Side-chain edits in a minibinder against ribosomal protein eL22

Target, large ribosomal subunit protein eL22: MKQVLKFTLDCTHPVEDGIMDAANFEQFLQERIKVNGKAGNLGGGVVTIERSKSKITVTSEVPFSKRYLKYLTKKYLKKNNLRDWLRVVANSKESYELRYFQINQDEEEEEEED

Starting binder: QSEEELEAERLRLLNNIQRAQEVIQRAENDPGASPERIEAFRELLRRFQREYRRFLREYEEAQQ

Backbone model:
Amino acid sequence: MKQVLKFTLDCTHPVEDGIMDAANFEQFLQERIKVNGKAGNLGGGVVTIERSKSKITVTSEVPFSKRYLKYLTKKYLKKNNLRDWLRVVANSKESYELRYFQINQDEEEEEEED
Amino acid sequence: QSEEELEAERLRLLNNIQRAQEVIQRAENDPGASPERIEAFRELLRRFQREYRRFLREYEEAQQ
């Protein structure tokens, strides 16, 4: 019996604020996900990517880890200069969400001289 | 650090500032945006501006 893996990444906040393009992110994933060492074709269809508004769903018939999705998402954020803006936060065992850094967590870095 | 790496870092920092200013401008023109959300983006802009000033200072020191 084959297992089907499904992982979801919610990009609602950054997309609504206009700093991230969900379709561009979807295309990035299509280009970068490797199956059997080869990227760009999603293993001939064993991995599929769906987008509903700002939520990306990756479905896989082959081994595909949630951490691999997080890794690729971080690479996308870095490529688009969003690593200073957004964190990849796990909402559940099978989902991630992109959240802004909280300002209070950054307060300890407010060292300045006039 | 190569000159290419320094220029890439400068552009990254500047892009953060420019994008934050754009997000703030859009939020100020949006009647549905809360003042608290706008202030959160302004605090983020101030952080990016401090990081940019720090980079410029360190860059000047490296050239001496």
């Amino acid at each position: 019996m084959k297992q089907v893996l499904k992982f979801t990444l919610d990009c609602t906040h950054p997309v609504e604020d206009g700093i991230m393009d969900a379709a561009n992110f979807e295309q990035f994933l299509q280009e970068r996900i490797k199956v059997n060492g080869k990227a760009g074709n999603l293993g001939g269809g064993v991995v599929t990517i769906e987008r509903s508004k700002s939520k990306i769903t990756v479905t896989s018939e082959v081994p595909f880890s949630k951490r691999y999705l997080k890794y690729l998402t971080k690479k996308y954020l870095k490529k688009n200069n969003l690593r200073d803006w957004l964190r990849v936060v796990a909402n559940s065992k099978e989902s991630y969400e992109l959240r802004y850094f909280q300002i209070n967590q950054d307060e300890e870095e407010e060292e300045e001289e006039d | 650090q190569s000159e290419e790496e320094l220029e890439a870092e400068r552009l990254r920092l500047l892009n953060n500032i420019q994008r934050a200013q754009e997000v703030i401008q859009r939020a100020e023109n949006d009647p549905g945006a809360s003042p608290e959300r706008i202030e959160a983006f302004r605090e983020l802009l101030r952080r990016f501006q401090r990081e940019y000033r720090r980079f410029l200072r360190e860059y000047e020191e490296a050239q001496q």

All structures and outcomes here were predicted by computation, and none was measured experimentally.

1. The first mutant applied N16Q+L44D+R47K to the starting binder, the initial reference. Binder N16 had hydrogen-bonded to target D84 and W85, L44 had rested against target W85 and I103, and R47 had no steady partner. The edits lowered predicted affinity. No reliable binding pose emerged, plausibly because aspartate put a charge against a nonpolar patch, although no edit was isolated.

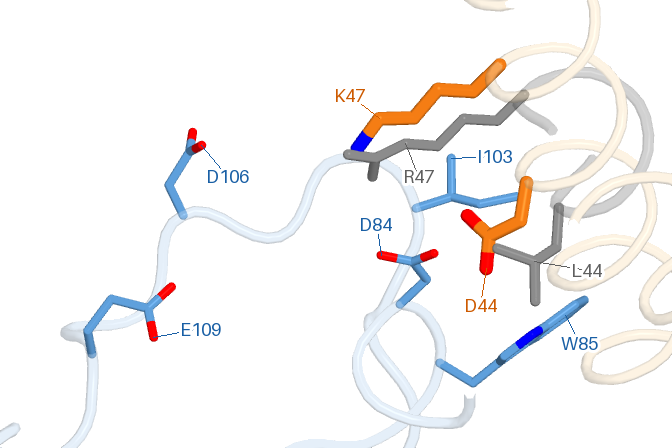
L44D+R47K near target D84, W85 and I103, with old side chains in gray, new ones in orange and target residues in blue. Each close-up shows one of several predicted models, with close polar atoms joined by dashes; some don't hold up in repeat predictions, and the text doesn't count them.

2. R19M+R37D replaced two binder arginines. R19 had hydrogen-bonded to the backbone of target N80 and lain against L82 and W85, while R37 had formed a salt bridge with target D17. Once these edits were made, the modelled grip was looser than the reference's. The binder's placement became uncertain, perhaps because D37 turned attraction to target D17 into repulsion.

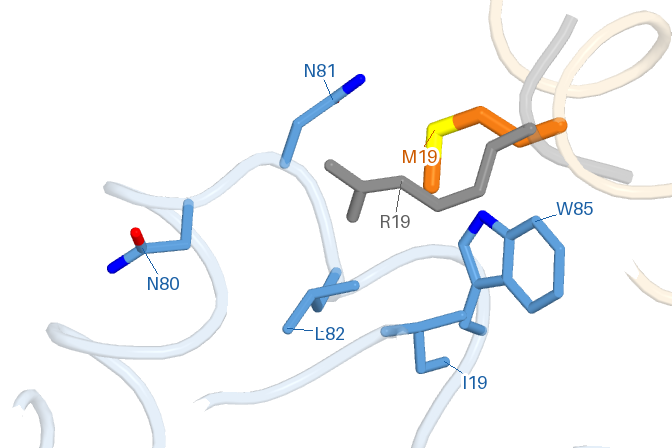
R19M beside target N80, L82 and W85.

3. R19V+V23A shortened two side chains on the binder's first helix, both of which had touched target W85. The expected effect on affinity was detrimental. No convincing complex formed in the prediction, and the smaller residues may have left too much of the tryptophan ring uncovered.

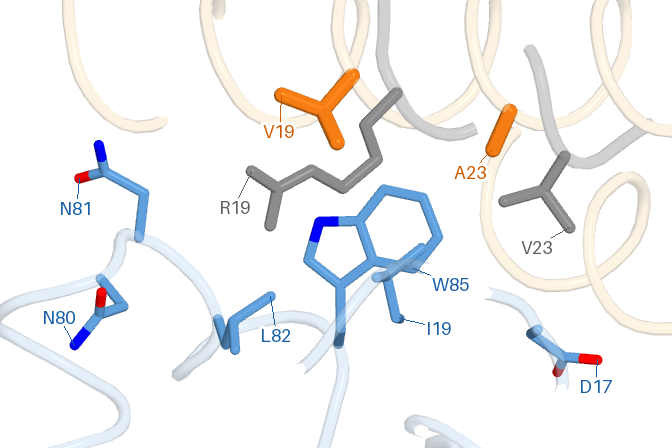
R19V+V23A near target I19, L82 and W85.

4. N16M+F41Y altered the binder's hydrogen-bonding partner for target D84 and W85, along with a ring that had leaned on target D17 and Y100. The pair reduced predicted affinity. The pose was unreliable. Methionine could not reproduce the amide's hydrogen bonds, a likely cost, though the added tyrosine hydroxyl may also have mattered.

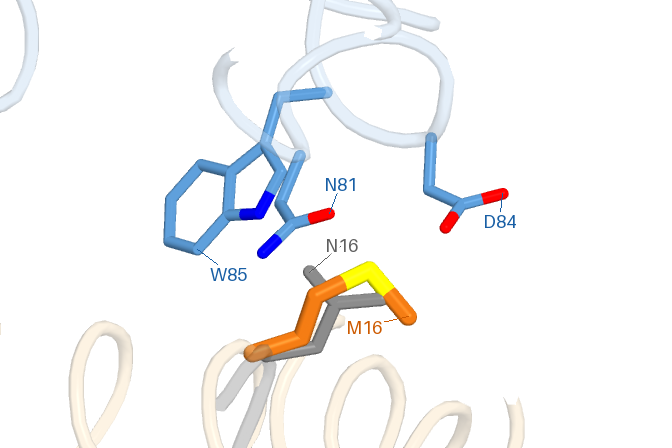
N16M, superimposed on the reference pose, near target N81, D84 and W85.

5. R12N+V23D changed the binder arginine paired with target D84 and the valine lying against target W85. With both in place, the binder was expected to hold more loosely than the reference. It found no dependable position. Losing a salt bridge and bringing a carboxylate to an aromatic surface were both plausible causes.

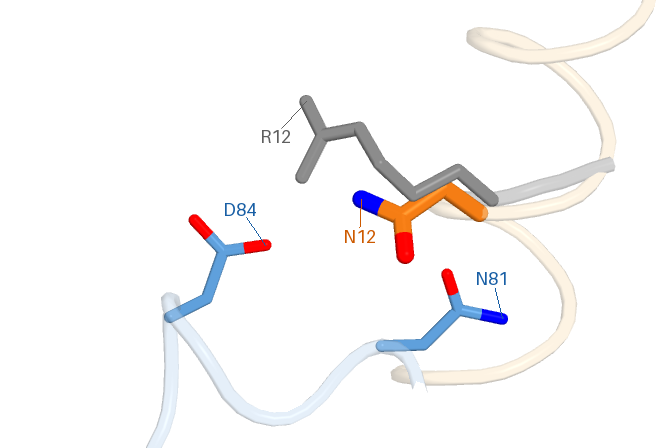
R12N, superimposed on the reference pose, near target N81 and D84.

6. R47Q+F48Q introduced two glutamines into the binder's second helix. R47 had lacked a steady contact, whereas F48 had nestled against target D84 and W85. The computed effect on affinity was unfavorable. No trustworthy pose remained, more probably through loss of the phenyl ring than of the unengaged arginine.

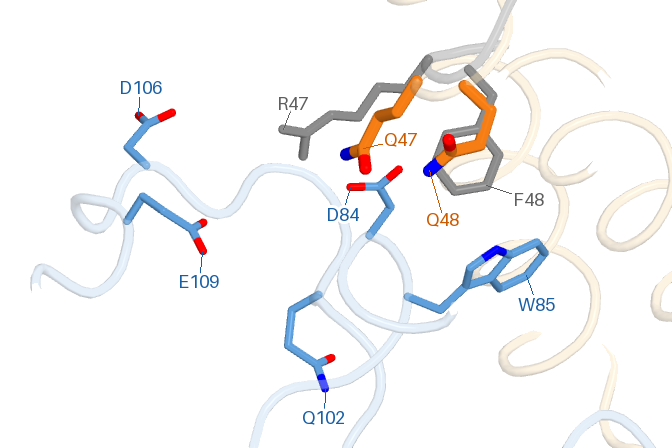
R47Q+F48Q near target D84, W85 and D106.

7. E4A+R19Q+Q25R combined edits at two binder positions without steady contacts and one at R19, which had reached target N80, L82 and W85. Predicted affinity stayed about the same, and the starting binder remained the reference. Q19 gave up the backbone hydrogen bond but lay against target I19 and W85, while binder E51 came close to the like-charged target D84. Arginine therefore seemed dispensable at position 19 if its replacement still covered the tryptophan.

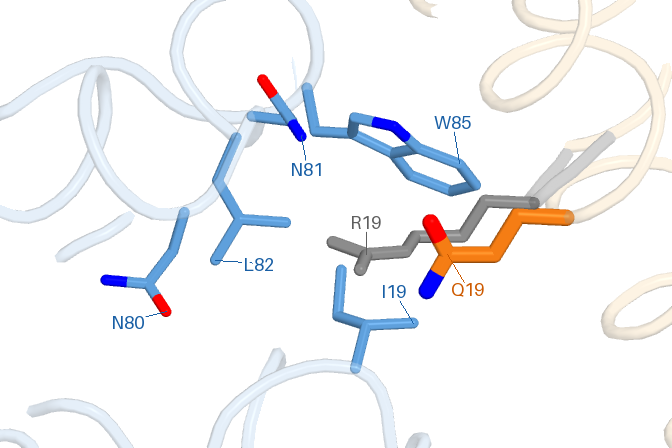
R19Q beside target I19, N80 and W85.

8. R12K+V23I+R37Q changed the binder's salt-bridge partners for target D84 and D17 and enlarged the valine next to target W85. After these edits, the predicted hold was weaker than the reference's. No well-defined pose was obtained. Neutral glutamine could not keep the salt bridge to target D17, but the two conservative edits could not be cleared of a role.

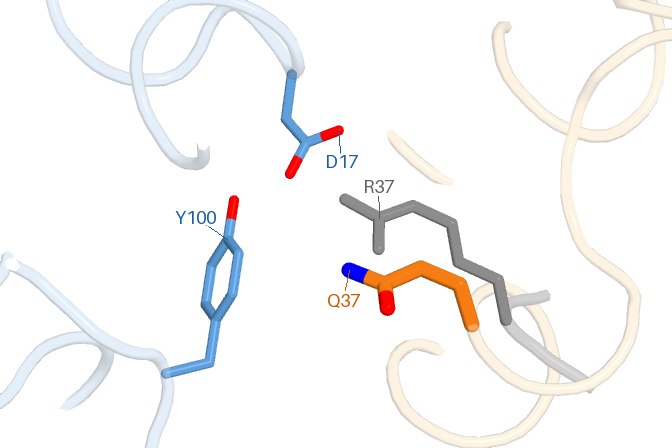
R37Q, superimposed on the reference pose, near target D17 and Y100.

9. E43R+R47K changed two residues on the binder's second helix, neither of which had touched the target consistently. The expected effect on affinity was beneficial, and this mutant became the reference. R43 lay along target I103 and Q105 and formed a salt bridge with E108. K47 also met target I103, and binder R46 gained its own bridge to target E108. Exchanging a negative charge for a positive one probably suited the target's acidic tail.

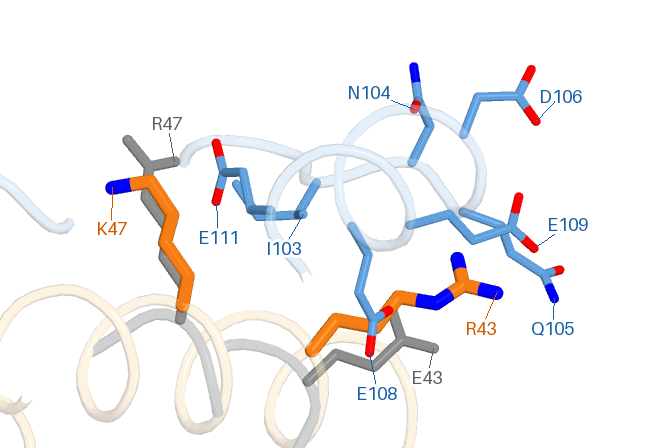
E43R+R47K near target I103, Q105 and E108.

10. R19M+R46Y again replaced two binder arginines. In the new reference, R19 had touched target W85 and hydrogen-bonded to the backbone of I19, N80 and N81, while R46 had paired with target E108. The edits decreased predicted affinity. M19 rested on target I19 and W85, but Y46 found no steady partner, and binder R43 also lost its bridge to target E108. The weakened pairing with the tail offered a likely explanation, though the lost hydrogen bonds may have contributed.

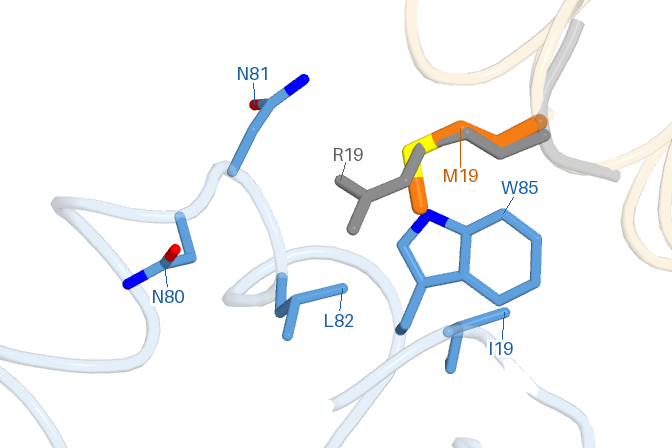
R19M beside target I19, N81 and W85.

11. R19L+L44F exchanged the same hydrogen-bonding R19 for leucine and enlarged binder L44, which had contacted target W85 and I103. Once the pair was introduced, the modelled grip was far tighter, and the mutant was carried forward as the reference. L19 sat against target I19 and W85, and F44 spanned target W85, Y100, F101 and I103. Binder V23 shifted from target W85 to target I19. Fuller coverage of this hydrophobic surface probably outweighed the lost hydrogen bonds, but the two edits' shares were unknown.

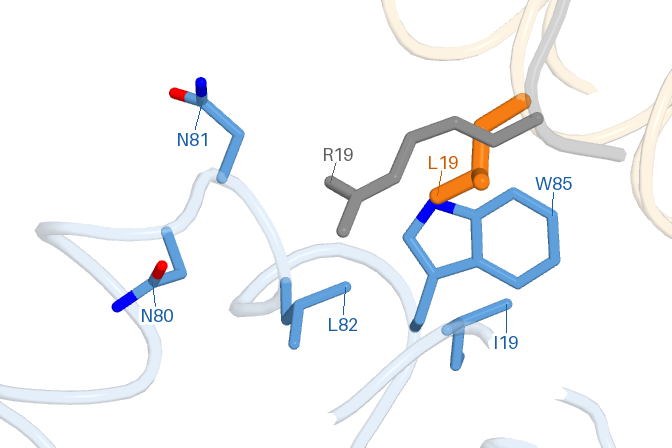
R19L beside target I19, L82 and W85.

12. L19I+R26K+F48Y made three conservative edits to the binder. L19 had touched target I19 and W85, R26 had hydrogen-bonded to the backbone of target D17 and G18, and F48 had adjoined target D84 and W85. The predicted effect on affinity was strongly detrimental. The complex could no longer be placed reliably. Altered branching, a lost guanidinium group or a hydroxyl crowding target D84 could each have disturbed a close fit.

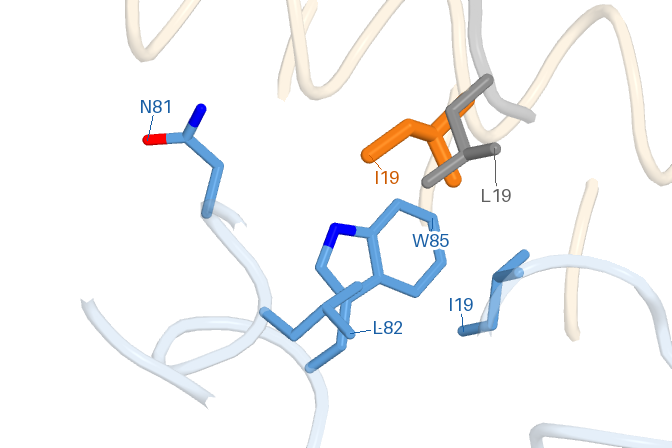
L19I near target I19, L82 and W85.

13. L19A+R26F revisited the binder leucine on target I19 and W85 and the arginine bonded to the backbone of target D17 and G18. The edits sharply lowered predicted affinity. A19 only grazed target W85, and F26 merely brushed target E16 and D17. Alanine was presumably too short to fill the leucine's space, and phenylalanine had no side-chain hydrogen-bond donor.

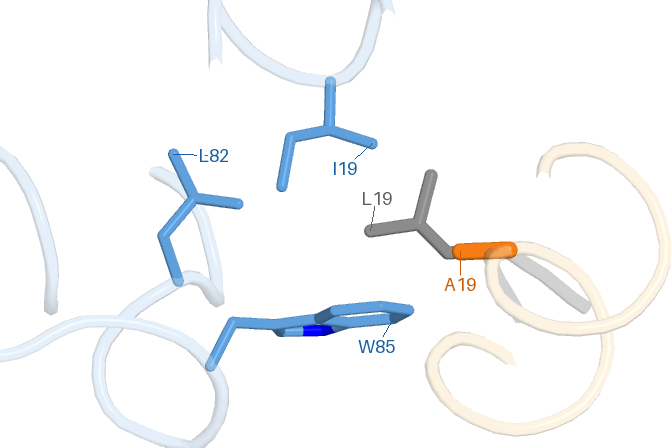
L19A near target I19, L82 and W85.

14. R43F+K47M made two basic binder residues hydrophobic. Both had touched target I103, and R43 had also hydrogen-bonded to its backbone, contacted Q105 and paired with E108. So edited, the binder was expected to grip far more loosely than the reference. F43 retained only target I103, and M47 had no steady contact. Binder R46 and R50 also let go of target E108, although F41 gained target W85. This region apparently needed positive charge as well as nonpolar contact.

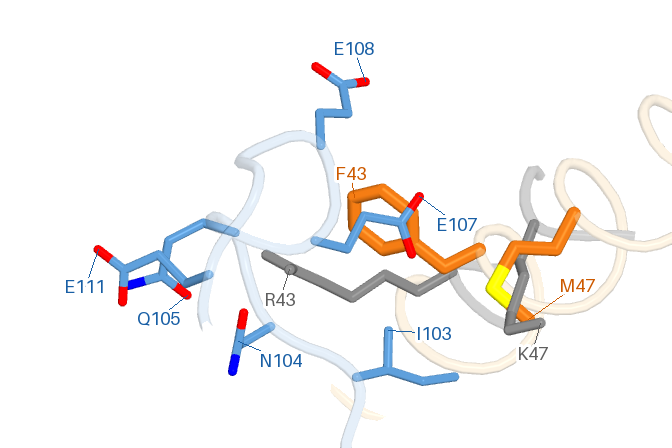
R43F+K47M near target I103, Q105 and E108.

15. E9D+N15L+A40M changed three peripheral binder residues. E9 and A40 had no steady partners, and N15 had only skimmed target N81. The computed effect on affinity was favorable, making this mutant the reference. D9 stayed unengaged and L15 remained marginal, while M40 reached target Y100. Methionine against an aromatic ring was the most evident explanation, though it was never tried alone.

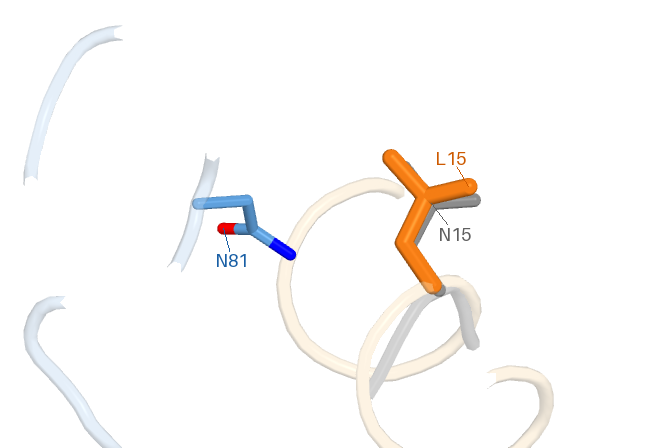
N15L beside target N81.

16. R12D+K47N+R50Q replaced three basic binder residues. R12 had paired with target D84, K47 had lain on target I103, and R50 had touched target E108 and formed a salt bridge with E111. Together the edits greatly reduced predicted affinity. D12 scarcely reached target N81, N47 kept target I103, and Q50 had no steady partner. Binder F41 gained target W85, but R43 lost its backbone hydrogen bond and R46 its salt bridge. Removing so much positive charge probably loosened both acidic sites.

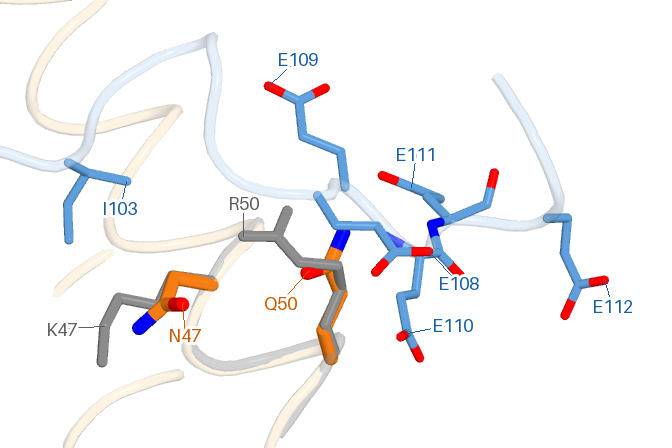
K47N+R50Q near target I103, E108 and E111.

The best design overall was mutant 15, which carried E9D+N15L+R19L+A40M+E43R+L44F+R47K. It had a confidently modelled interface and was predicted to bind far better than the starting binder.

Final binder: QSEEELEADRLRLLLNIQLAQEVIQRAENDPGASPERIEMFRRFLRKFQREYRRFLREYEEAQQ

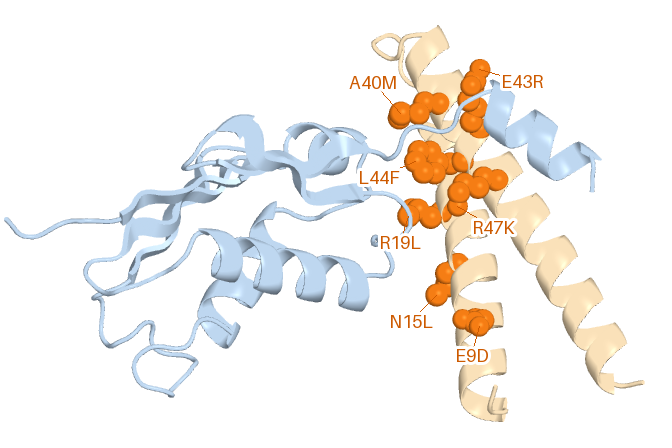
The whole final complex, with the target in pale blue, the binder in pale orange and side chains that differ from the start as orange spheres.

The predictions favored a hydrophobic center built around target W85 and extending to I19, Y100, F101 and I103. The binder covered it with leucine at 19, small nonpolar residues at 20 and 23, methionine at 40 and phenylalanines at 41, 44 and 48. Binder N16 added hydrogen bonds to target N81, D84 and W85.

Around that center, the predictions favored long, basic side chains. Binder R12 met target D84, while R26 and R37 met the backbone and carboxylate of target D17, respectively. Binder R43, R46, K47 and R50 lined the target stretch from I103 to E111. The predictions disfavored mutants that put acids into the center, shrank its side chains or removed the surrounding positive charges, and even conservative combinations could fare poorly. Because every mutant carried several edits, these preferences for individual positions remained inferences.